# Shaping a nanobody interface against LYR motif-containing protein 2

The target was LYR motif-containing protein 2 from Neoptera, or possibly one domain of it. The site was an almost entirely helical surface, where a tryptophan and a hydrophobic patch lay among charged and polar side chains.

Target sequence: MSSKIPKNAMSLKQFMVHQEVLKLYRNFFRSLREVESPSDRQQLQKWVQADFRKYKHETDEVTIRNLIVNGERALKELRQSLALSRS

Starting nanobody (VHH) sequence: EVQLLESGGGEVQPGGSLRLSCAASGFTFSRYAMSWYRQAPGKQREWVSTISFIGSTYYAESVKGRFTISRDNAKNTLYLQMSSLRAEDTAVYYCAKITFPDDPRSVSGADYWGQGTLVTVKP

Predicted starting complex, target first:
């Protein structure tokens, strides 16, 4: 039983889309290191984790791609706000 | 100083619609999850909906399919589109900035909230 693939295993296309989600997750964490306030940083980290956990089991490609689009926009906005807070 | 100002409340007939707005200032709006809460007379404040800073939405079971939360980060504004309104939706609705989210669906995470806007659904 050790090598049996579950019935609902991801297709190659689904796998590649999920790799994009993981890359987005890592990029959020990298940017969050620049947030000065520890409580703000923890809050943002918890929300990134909660959002990605919510969609961890999602298999609908359109839904996942919408999440990626929204996440990329949110990451861009975060990075812009971090750049503005520098002197 | 954090300021949250709700608007858009009023009286509606059952089955009607309203759109609530919350103007936010005093913080970097795009970095925070935002929520709506409501409190009916004589009852505890209850969570209605949350939108994360990424844009993921969460709803209480009692409002799923009828309410839609959204945000416009360029205008620092949070919205709640309410439809198919029922008498039990009658309450003061509060906009809240979420600071301590142990659970994005709980009432315990709100740090700042506004004065509220009254929604009355006539019997």
């Amino acid at each position: 039983m050790s090598s049996k693939i579950p019935k609902n295993a991801m297709s190659l296309k689904q796998f590649m889309v999920h790799q994009e989600v993981l890359k987005l997750y890592r990029n959020f964490f990298r940017s969050l290191r620049e947030v000065e306030s520890p409580s703000d940083r923890q809050q943002l980290q918890k929300w990134v984790q909660a959002d990605f956990r919510k969609y961890k089991h999602e298999t609908d490609e359109v839904t996942i791609r919408n999440l990626i689009v929204n996440g990329e926009r949110a990451l861009k906005e975060l990075r812009q706000s971090l750049a503005l807070s520098r002197s | 100083e954090v300021q949250l100002l709700e608007s858009g409340g009023g009286e509606v007939q059952p089955g009607g619609s309203l759109r609530l707005s919350c103007a936010a200032s005093g913080f970097t709006f795009s970095r925070y999850a935002m929520s709506w809460y409501r409190q009916a007379p004589g009852k505890q404040r209850e969570w209605v909906s949350t939108i994360s800073f990424i844009g993921s939405t969460y709803y209480a079971e009692s409002v799923k399919g009828r309410f839609t939360i959204s945000r416009d980060n360029a205008k620092n504004t949070l919205y709640l589109q309410m439809s198919s309104l029922r008498a039990e939706d009658t309450a003061v609705y509060y906009c809240a900035k979420i600071t301590f989210p142990d659970d994005p669906r709980s009432v315990s995470g709100a740090d700042y909230w506004g004065q509220g806007t009254l929604v009355t659904v006539k019997p």

All structures and binding outcomes here came from prediction, and none was measured. Residues are numbered sequentially along each chain, without an antibody numbering scheme. Each candidate added one mutation to the parent sequence, meaning the best design up to that point.

In the starting model, all three of the binder's complementarity-determining regions (CDRs) touched target W47. CDR1 also reached target D40, Q43 and S81, CDR2 covered the hydrophobic patch and target D51, and CDR3 formed a salt bridge with target K46.

## The surface around target W47 and Q43

The CDR3 mutation P101Y sharply lowered predicted affinity. Binder P101 had rested against target W47, whereas the tyrosine variant could not be placed reliably on the target. Proline is compact and restricts the backbone, so either added bulk or a looser loop could have been responsible.

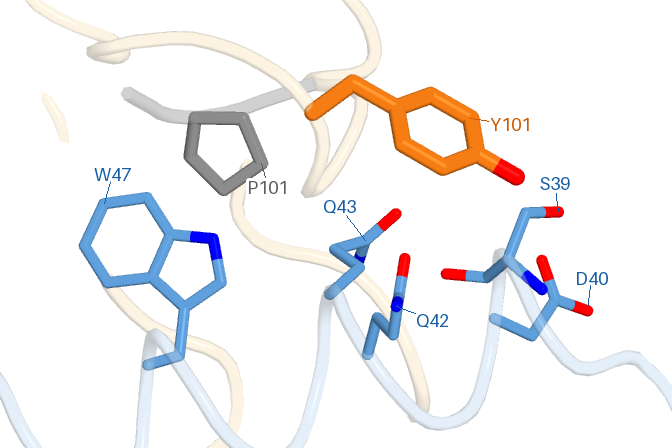
P101Y overlaid on the parent's pose near target Q43 and W47, with the old side chain gray, the new one orange and target residues blue. Only one of the repeated predictions is pictured each time, with dashes for its possible hydrogen bonds; only those that persist from model to model count as bonds in the text.

The T50D candidate was a far worse predicted binder than the parent sequence. Binder T50, in CDR2, had also lain against target W47, and with aspartate no dependable binding arrangement emerged. A carboxylate is costly to remove from water, which probably made it a poor neighbor for the indole ring.

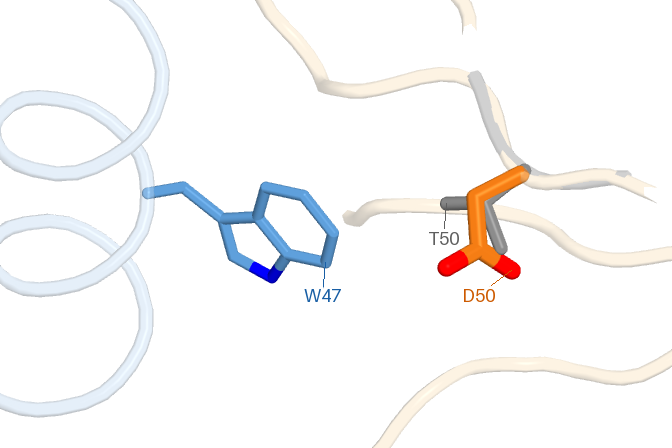
T50D overlaid on the parent's pose beside target W47.

With T99N in CDR3, the parent sequence was outperformed in predicted binding. Threonine had only grazed target Q43, while asparagine settled against it. Binder I98 gained contact with target W47, and binder F100 gained a backbone hydrogen bond to target Q43 and contact with target K46. These gains apparently outweighed binder Y32 leaving target Q43 and binder P104 leaving target W47. T99N was carried forward.

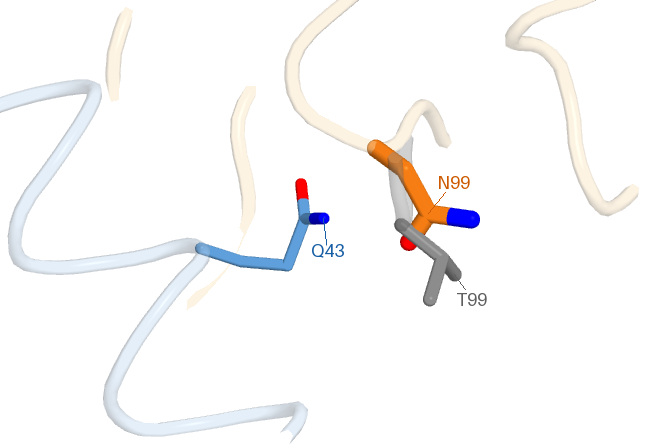
T99N beside target Q43.

In CDR1, A33Y caused a large drop in predicted affinity. The alanine methyl group had fitted against target W47, and the variant yielded no trustworthy model of the complex. There was probably too little room for a phenol ring.

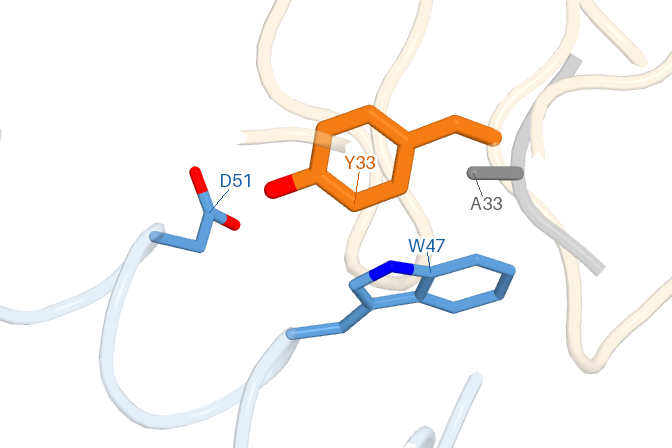
A33Y with target W47 and D51.

Back in CDR3, P101A gave a much weaker predicted binder than the parent sequence. Alanine did not maintain proline's contact with target W47. Binder N99 also came away from target Q43, and binder F100 from target W47 and A50, suggesting that proline had helped position its neighbors.

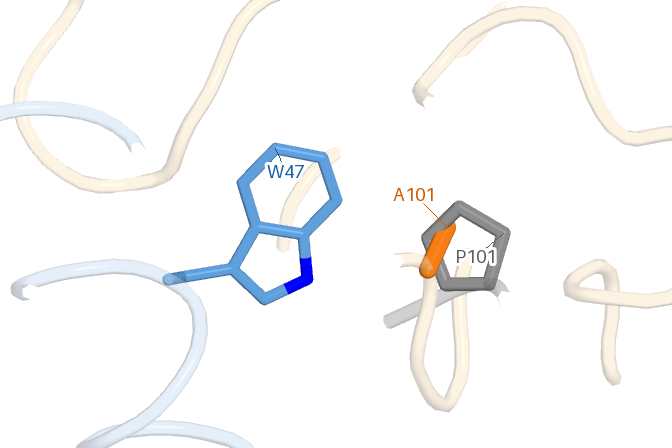
P101A next to target W47.

## CDR1 and CDR2 against the helices

When R31Y was introduced in CDR1, the parent sequence remained by far the better predicted binder. Arginine had touched target S81 and hydrogen-bonded to both its backbone and its side chain. The variant's placement was uncertain, perhaps because a rigid ring could not reproduce arginine's flexible reach and multiple donor groups.

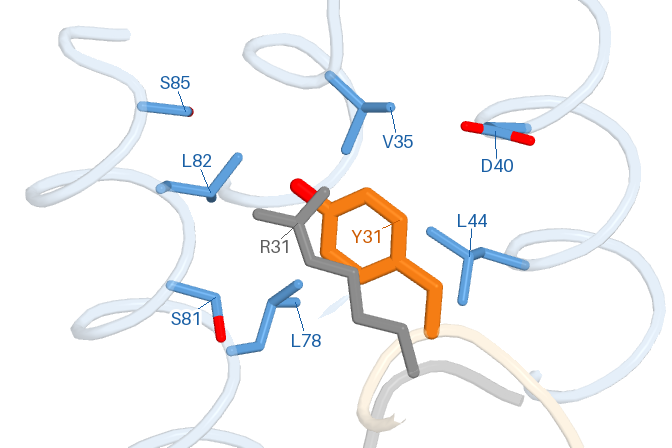
R31Y among target residues including D40, L44, S81 and L82.

The CDR2 mutation I54Y greatly reduced computed affinity. Isoleucine had nestled among target F28, V48, D51 and A74, and no convincing complex was found with tyrosine. This mostly nonpolar recess seemed to suit a branched aliphatic group better than a longer ring with a polar tip.

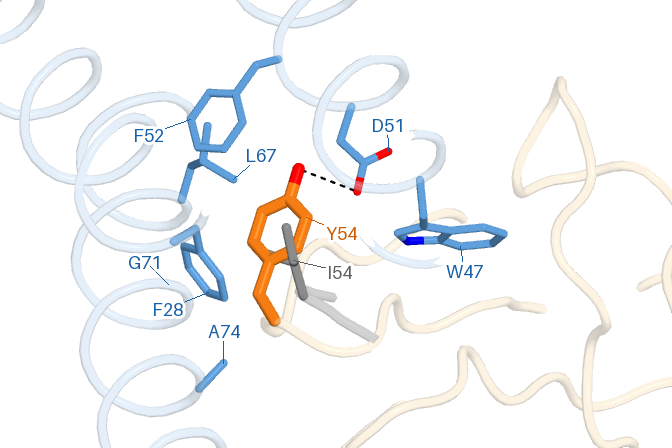
I54Y with surrounding target residues, including F28, D51 and A74.

Also in CDR2, the S52M candidate was predicted to bind far less well than the parent sequence. Serine had both touched target W47 and hydrogen-bonded to target D51. Methionine is longer and has no side-chain donor for that bond, which may explain why the variant had no well-defined position on the target.

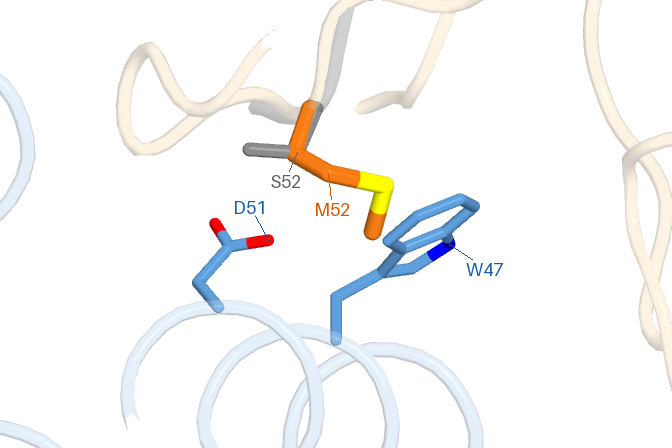
S52M superimposed on the parent's pose near target W47 and D51.

## Side chains flanking the target tryptophan

With F100R in CDR3, the parent sequence stayed far ahead in predicted binding. Phenylalanine had spread over target K46, W47 and A50 while its backbone bonded to target Q43. Arginine merely brushed Q43, and binder N99 lost its contact there, although binder Y32 regained one. Lost aromatic packing was a likely cause, possibly compounded by positive charge near target K46.

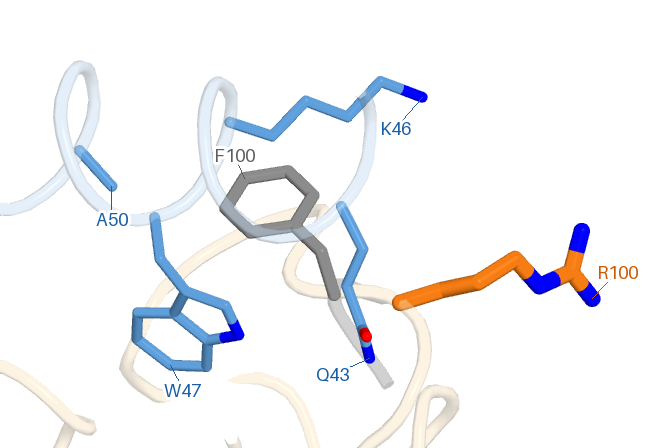
F100R with target Q43, K46, W47 and A50.

At the same position, F100Y lowered predicted affinity. Tyrosine kept the backbone bond to target Q43 and leaned on target Q43 and K46, but no longer covered target W47 or A50. Binder I98 lost its contact with that tryptophan too. The added hydroxyl may have drawn the ring toward more polar surroundings.

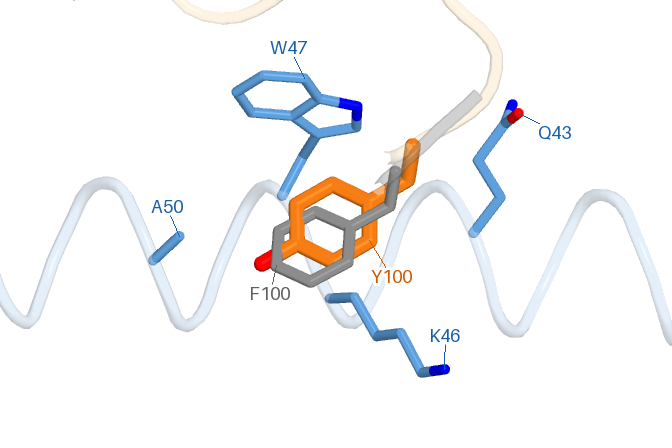
F100Y alongside target Q43, K46, W47 and A50.

The CDR2 candidate F53M was a far poorer binder than the parent sequence in the prediction. Phenylalanine had filled the space between target F28, L44, W47 and V48, whereas methionine gave no reliable complex. Because both side chains are nonpolar, the broad, flat shape of the ring probably mattered as well as its hydrophobicity.

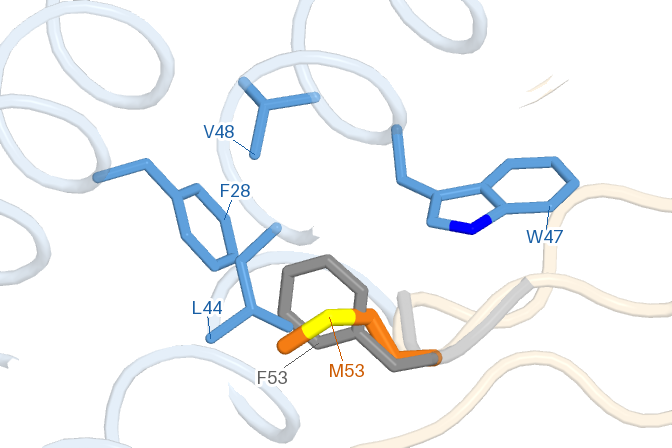
F53M overlaid on the parent's pose among target F28, L44, W47 and V48.

Once P104F was made in CDR3, the parent sequence was surpassed in predicted affinity. Binder P104 had no lasting target contact in that parent, while phenylalanine reached target W47, plausibly adding favorable aromatic packing. Binder R31 gained a backbone hydrogen bond to target Q43, binder Y32 returned to that glutamine, and binder P101 met target K46. In exchange, binder I98 left target W47, and binder N99 and F100 lost their respective contact and backbone bond with target Q43. The parent sequence became T99N/P104F.

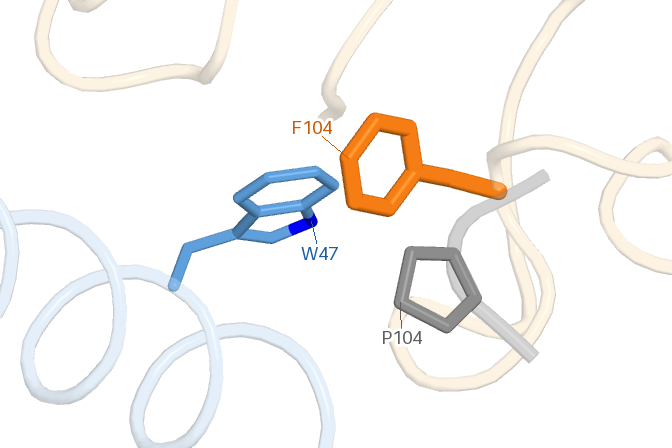
P104F beside target W47, with the previous binder overlaid on the new pose.

## CDR2 beside target D51 and K54

S52L cut predicted affinity steeply. Serine's contact with target W47 and hydrogen bond to target D51 gave way to a complex that could not be modelled with confidence. As with methionine, the likely problem was a larger, nonpolar group where the target's carboxylate had had a polar partner.

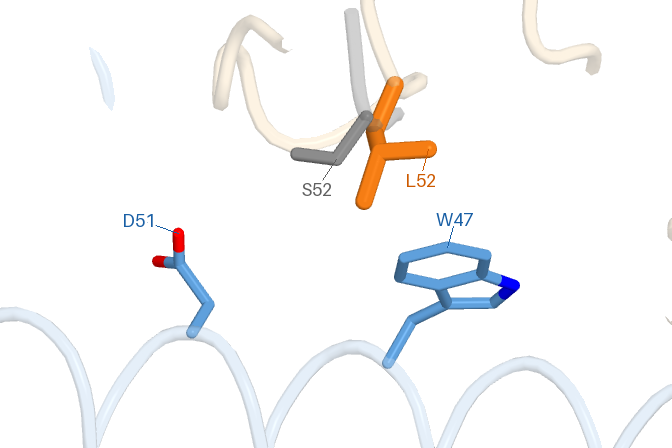
S52L with target W47 and D51.

The S56R candidate was expected to bind more weakly than the parent sequence. Serine had hydrogen-bonded to target D51. Arginine touched that aspartate without forming a salt bridge and lay against the positively charged target K54. Binder T57 lost its backbone bond to this lysine, and binder Y58 lost its packing there. These losses and the charge repulsion probably outweighed a new backbone bond from binder I54 to target R73.

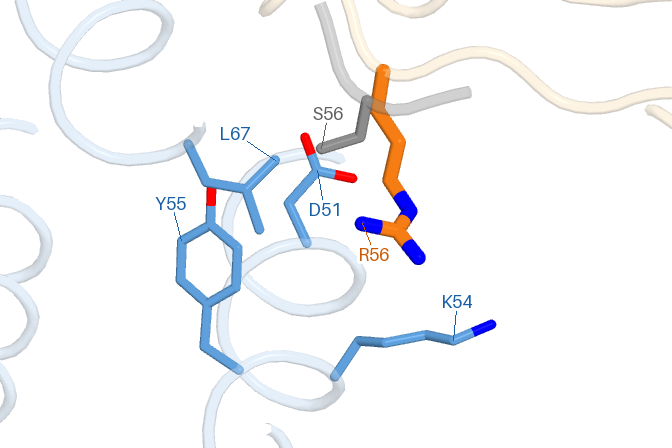
S56R near target D51, K54, Y55 and L67.

## The loops meeting target Q43, K46 and S81

With P101W, the parent sequence remained much the stronger predicted binder. Proline had by then been touching target Q43, K46 and W47. Tryptophan lay against target K46, W47 and A50, and its backbone bonded to target Q43. However, binder R31 and Y32 lost their hold on that glutamine, and binder S56 lost its packing against target D51. The large ring seemed to make its contacts at the expense of the other loops.

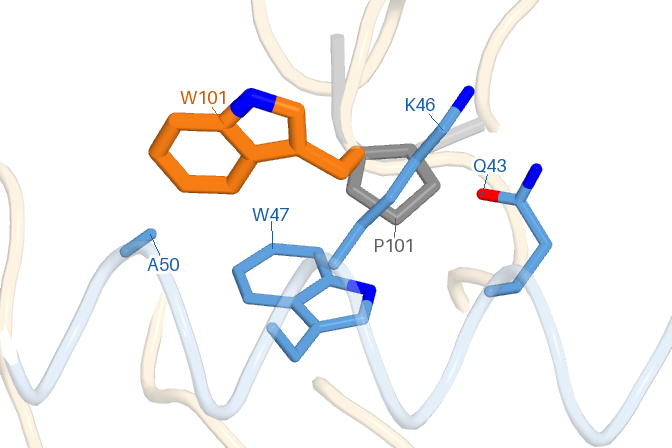
P101W among target Q43, K46, W47 and A50.

P101A, now made in the T99N/P104F background, reduced predicted affinity. Alanine kept contact with target K46 and W47 and formed a backbone bond to target Q43, while binder R31 and Y32 again lost their interactions there. Replacing proline frees a backbone NH, but the new bond apparently did not compensate. The penalty was milder than before P104F, so a mutation's cost could depend on its background.

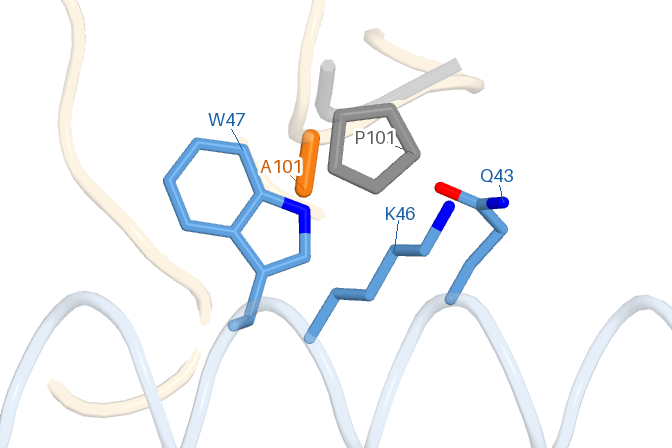
P101A with target Q43, K46 and W47.

The R31G candidate fell far below the parent sequence as a predicted binder. Arginine had hydrogen-bonded to target S81 through its side chain and to target Q43 through its backbone. With glycine, no credible placement emerged. Removing the side chain ruled out the first bond and may also have made CDR1 too flexible.

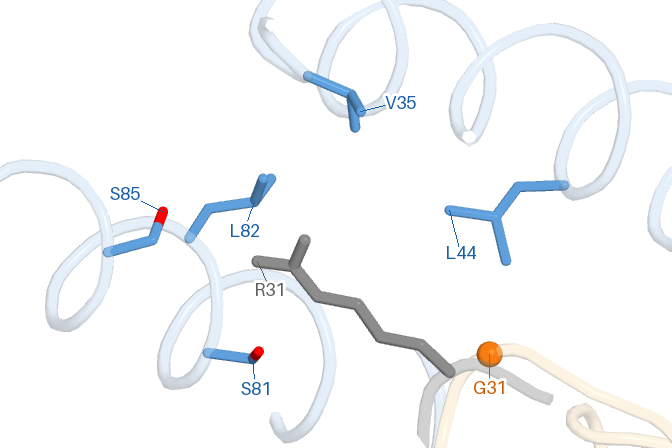
R31G near target V35, L44, S81, L82 and S85.

When D102L was made in CDR3, the parent sequence kept a wide lead in predicted affinity. Aspartate had lain against target K46 in a salt bridge, whereas leucine found no persistent partner, and binder R31 lost its backbone bond to target Q43. The charge pair had probably anchored this part of the loop.

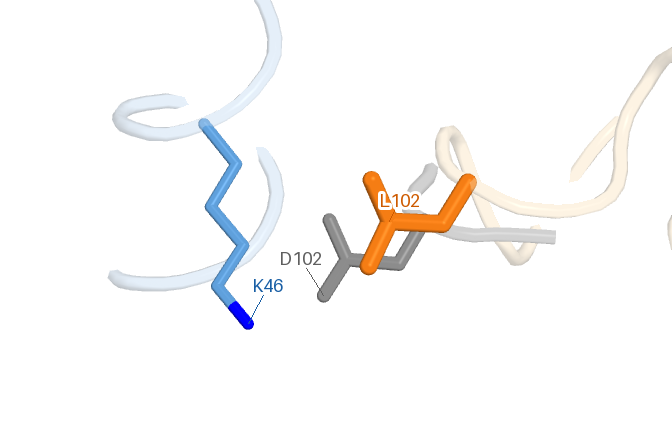
D102L beside target K46.

## Between target W47 and D51

The CDR2 mutation S52N raised predicted affinity and was kept. Like serine, asparagine touched target W47 and hydrogen-bonded to target D51, offering a donor that methionine and leucine lacked. Binder S56 lost its packing against that aspartate, and binder Y58 lost its hydrogen bond to it. The amide may have had better bonding geometry, but the contacts alone did not explain the gain.

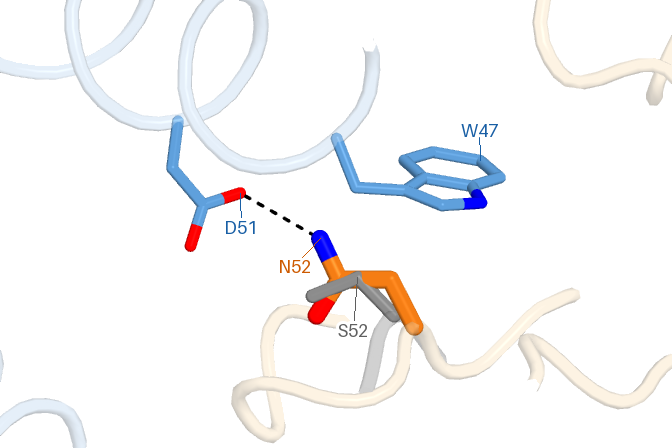
S52N with target W47 and D51.

## The interface as a whole

The best design was S52N/T99N/P104F, which was predicted to bind far better than the starting nanobody.

Final sequence: EVQLLESGGGEVQPGGSLRLSCAASGFTFSRYAMSWYRQAPGKQREWVSTINFIGSTYYAESVKGRFTISRDNAKNTLYLQMSSLRAEDTAVYYCAKINFPDDFRSVSGADYWGQGTLVTVKP

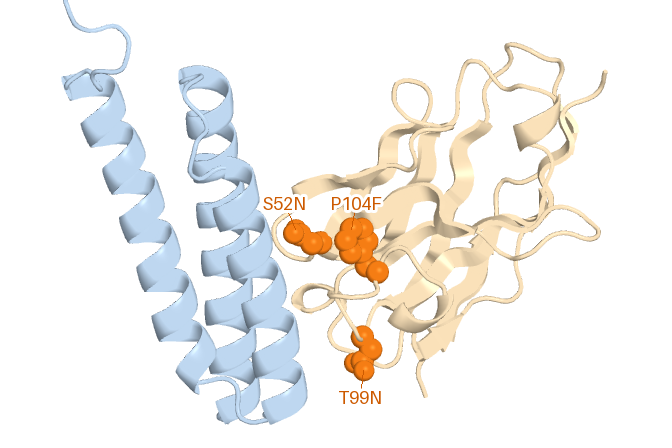
The final complex, with the target pale blue, the binder pale orange and the S52N/T99N/P104F side chains as orange spheres.

The predictions favored a binder that surrounded target W47 with side chains of suitable size: compact A33, T50 and P101 close in, and aromatic F53, Y58 and F104 alongside. On the hydrophobic patch around target F28 and V48, they preferred phenylalanine at binder position 53 and branched isoleucine at 54. Within CDR3, they favored phenylalanine at 100, proline at 101 over every replacement tried, and asparagine at 99, although its direct contact did not persist.

The target's polar residues were best served by matching partners. The favored binder offered small hydrogen-bond donors, N52 and S56, to target D51, acidic D102 to target K46, and the long R31 side chain to target S81.

The predictions argued against bulky rings at binder positions 33, 54 and 101, nonpolar replacements at 52 and 102, negative charge at 50, and arginine at 56 or 100, near the target's lysines. They did favor a new ring at binder position 104, where it reached target W47 from a spot that had been making no steady contact.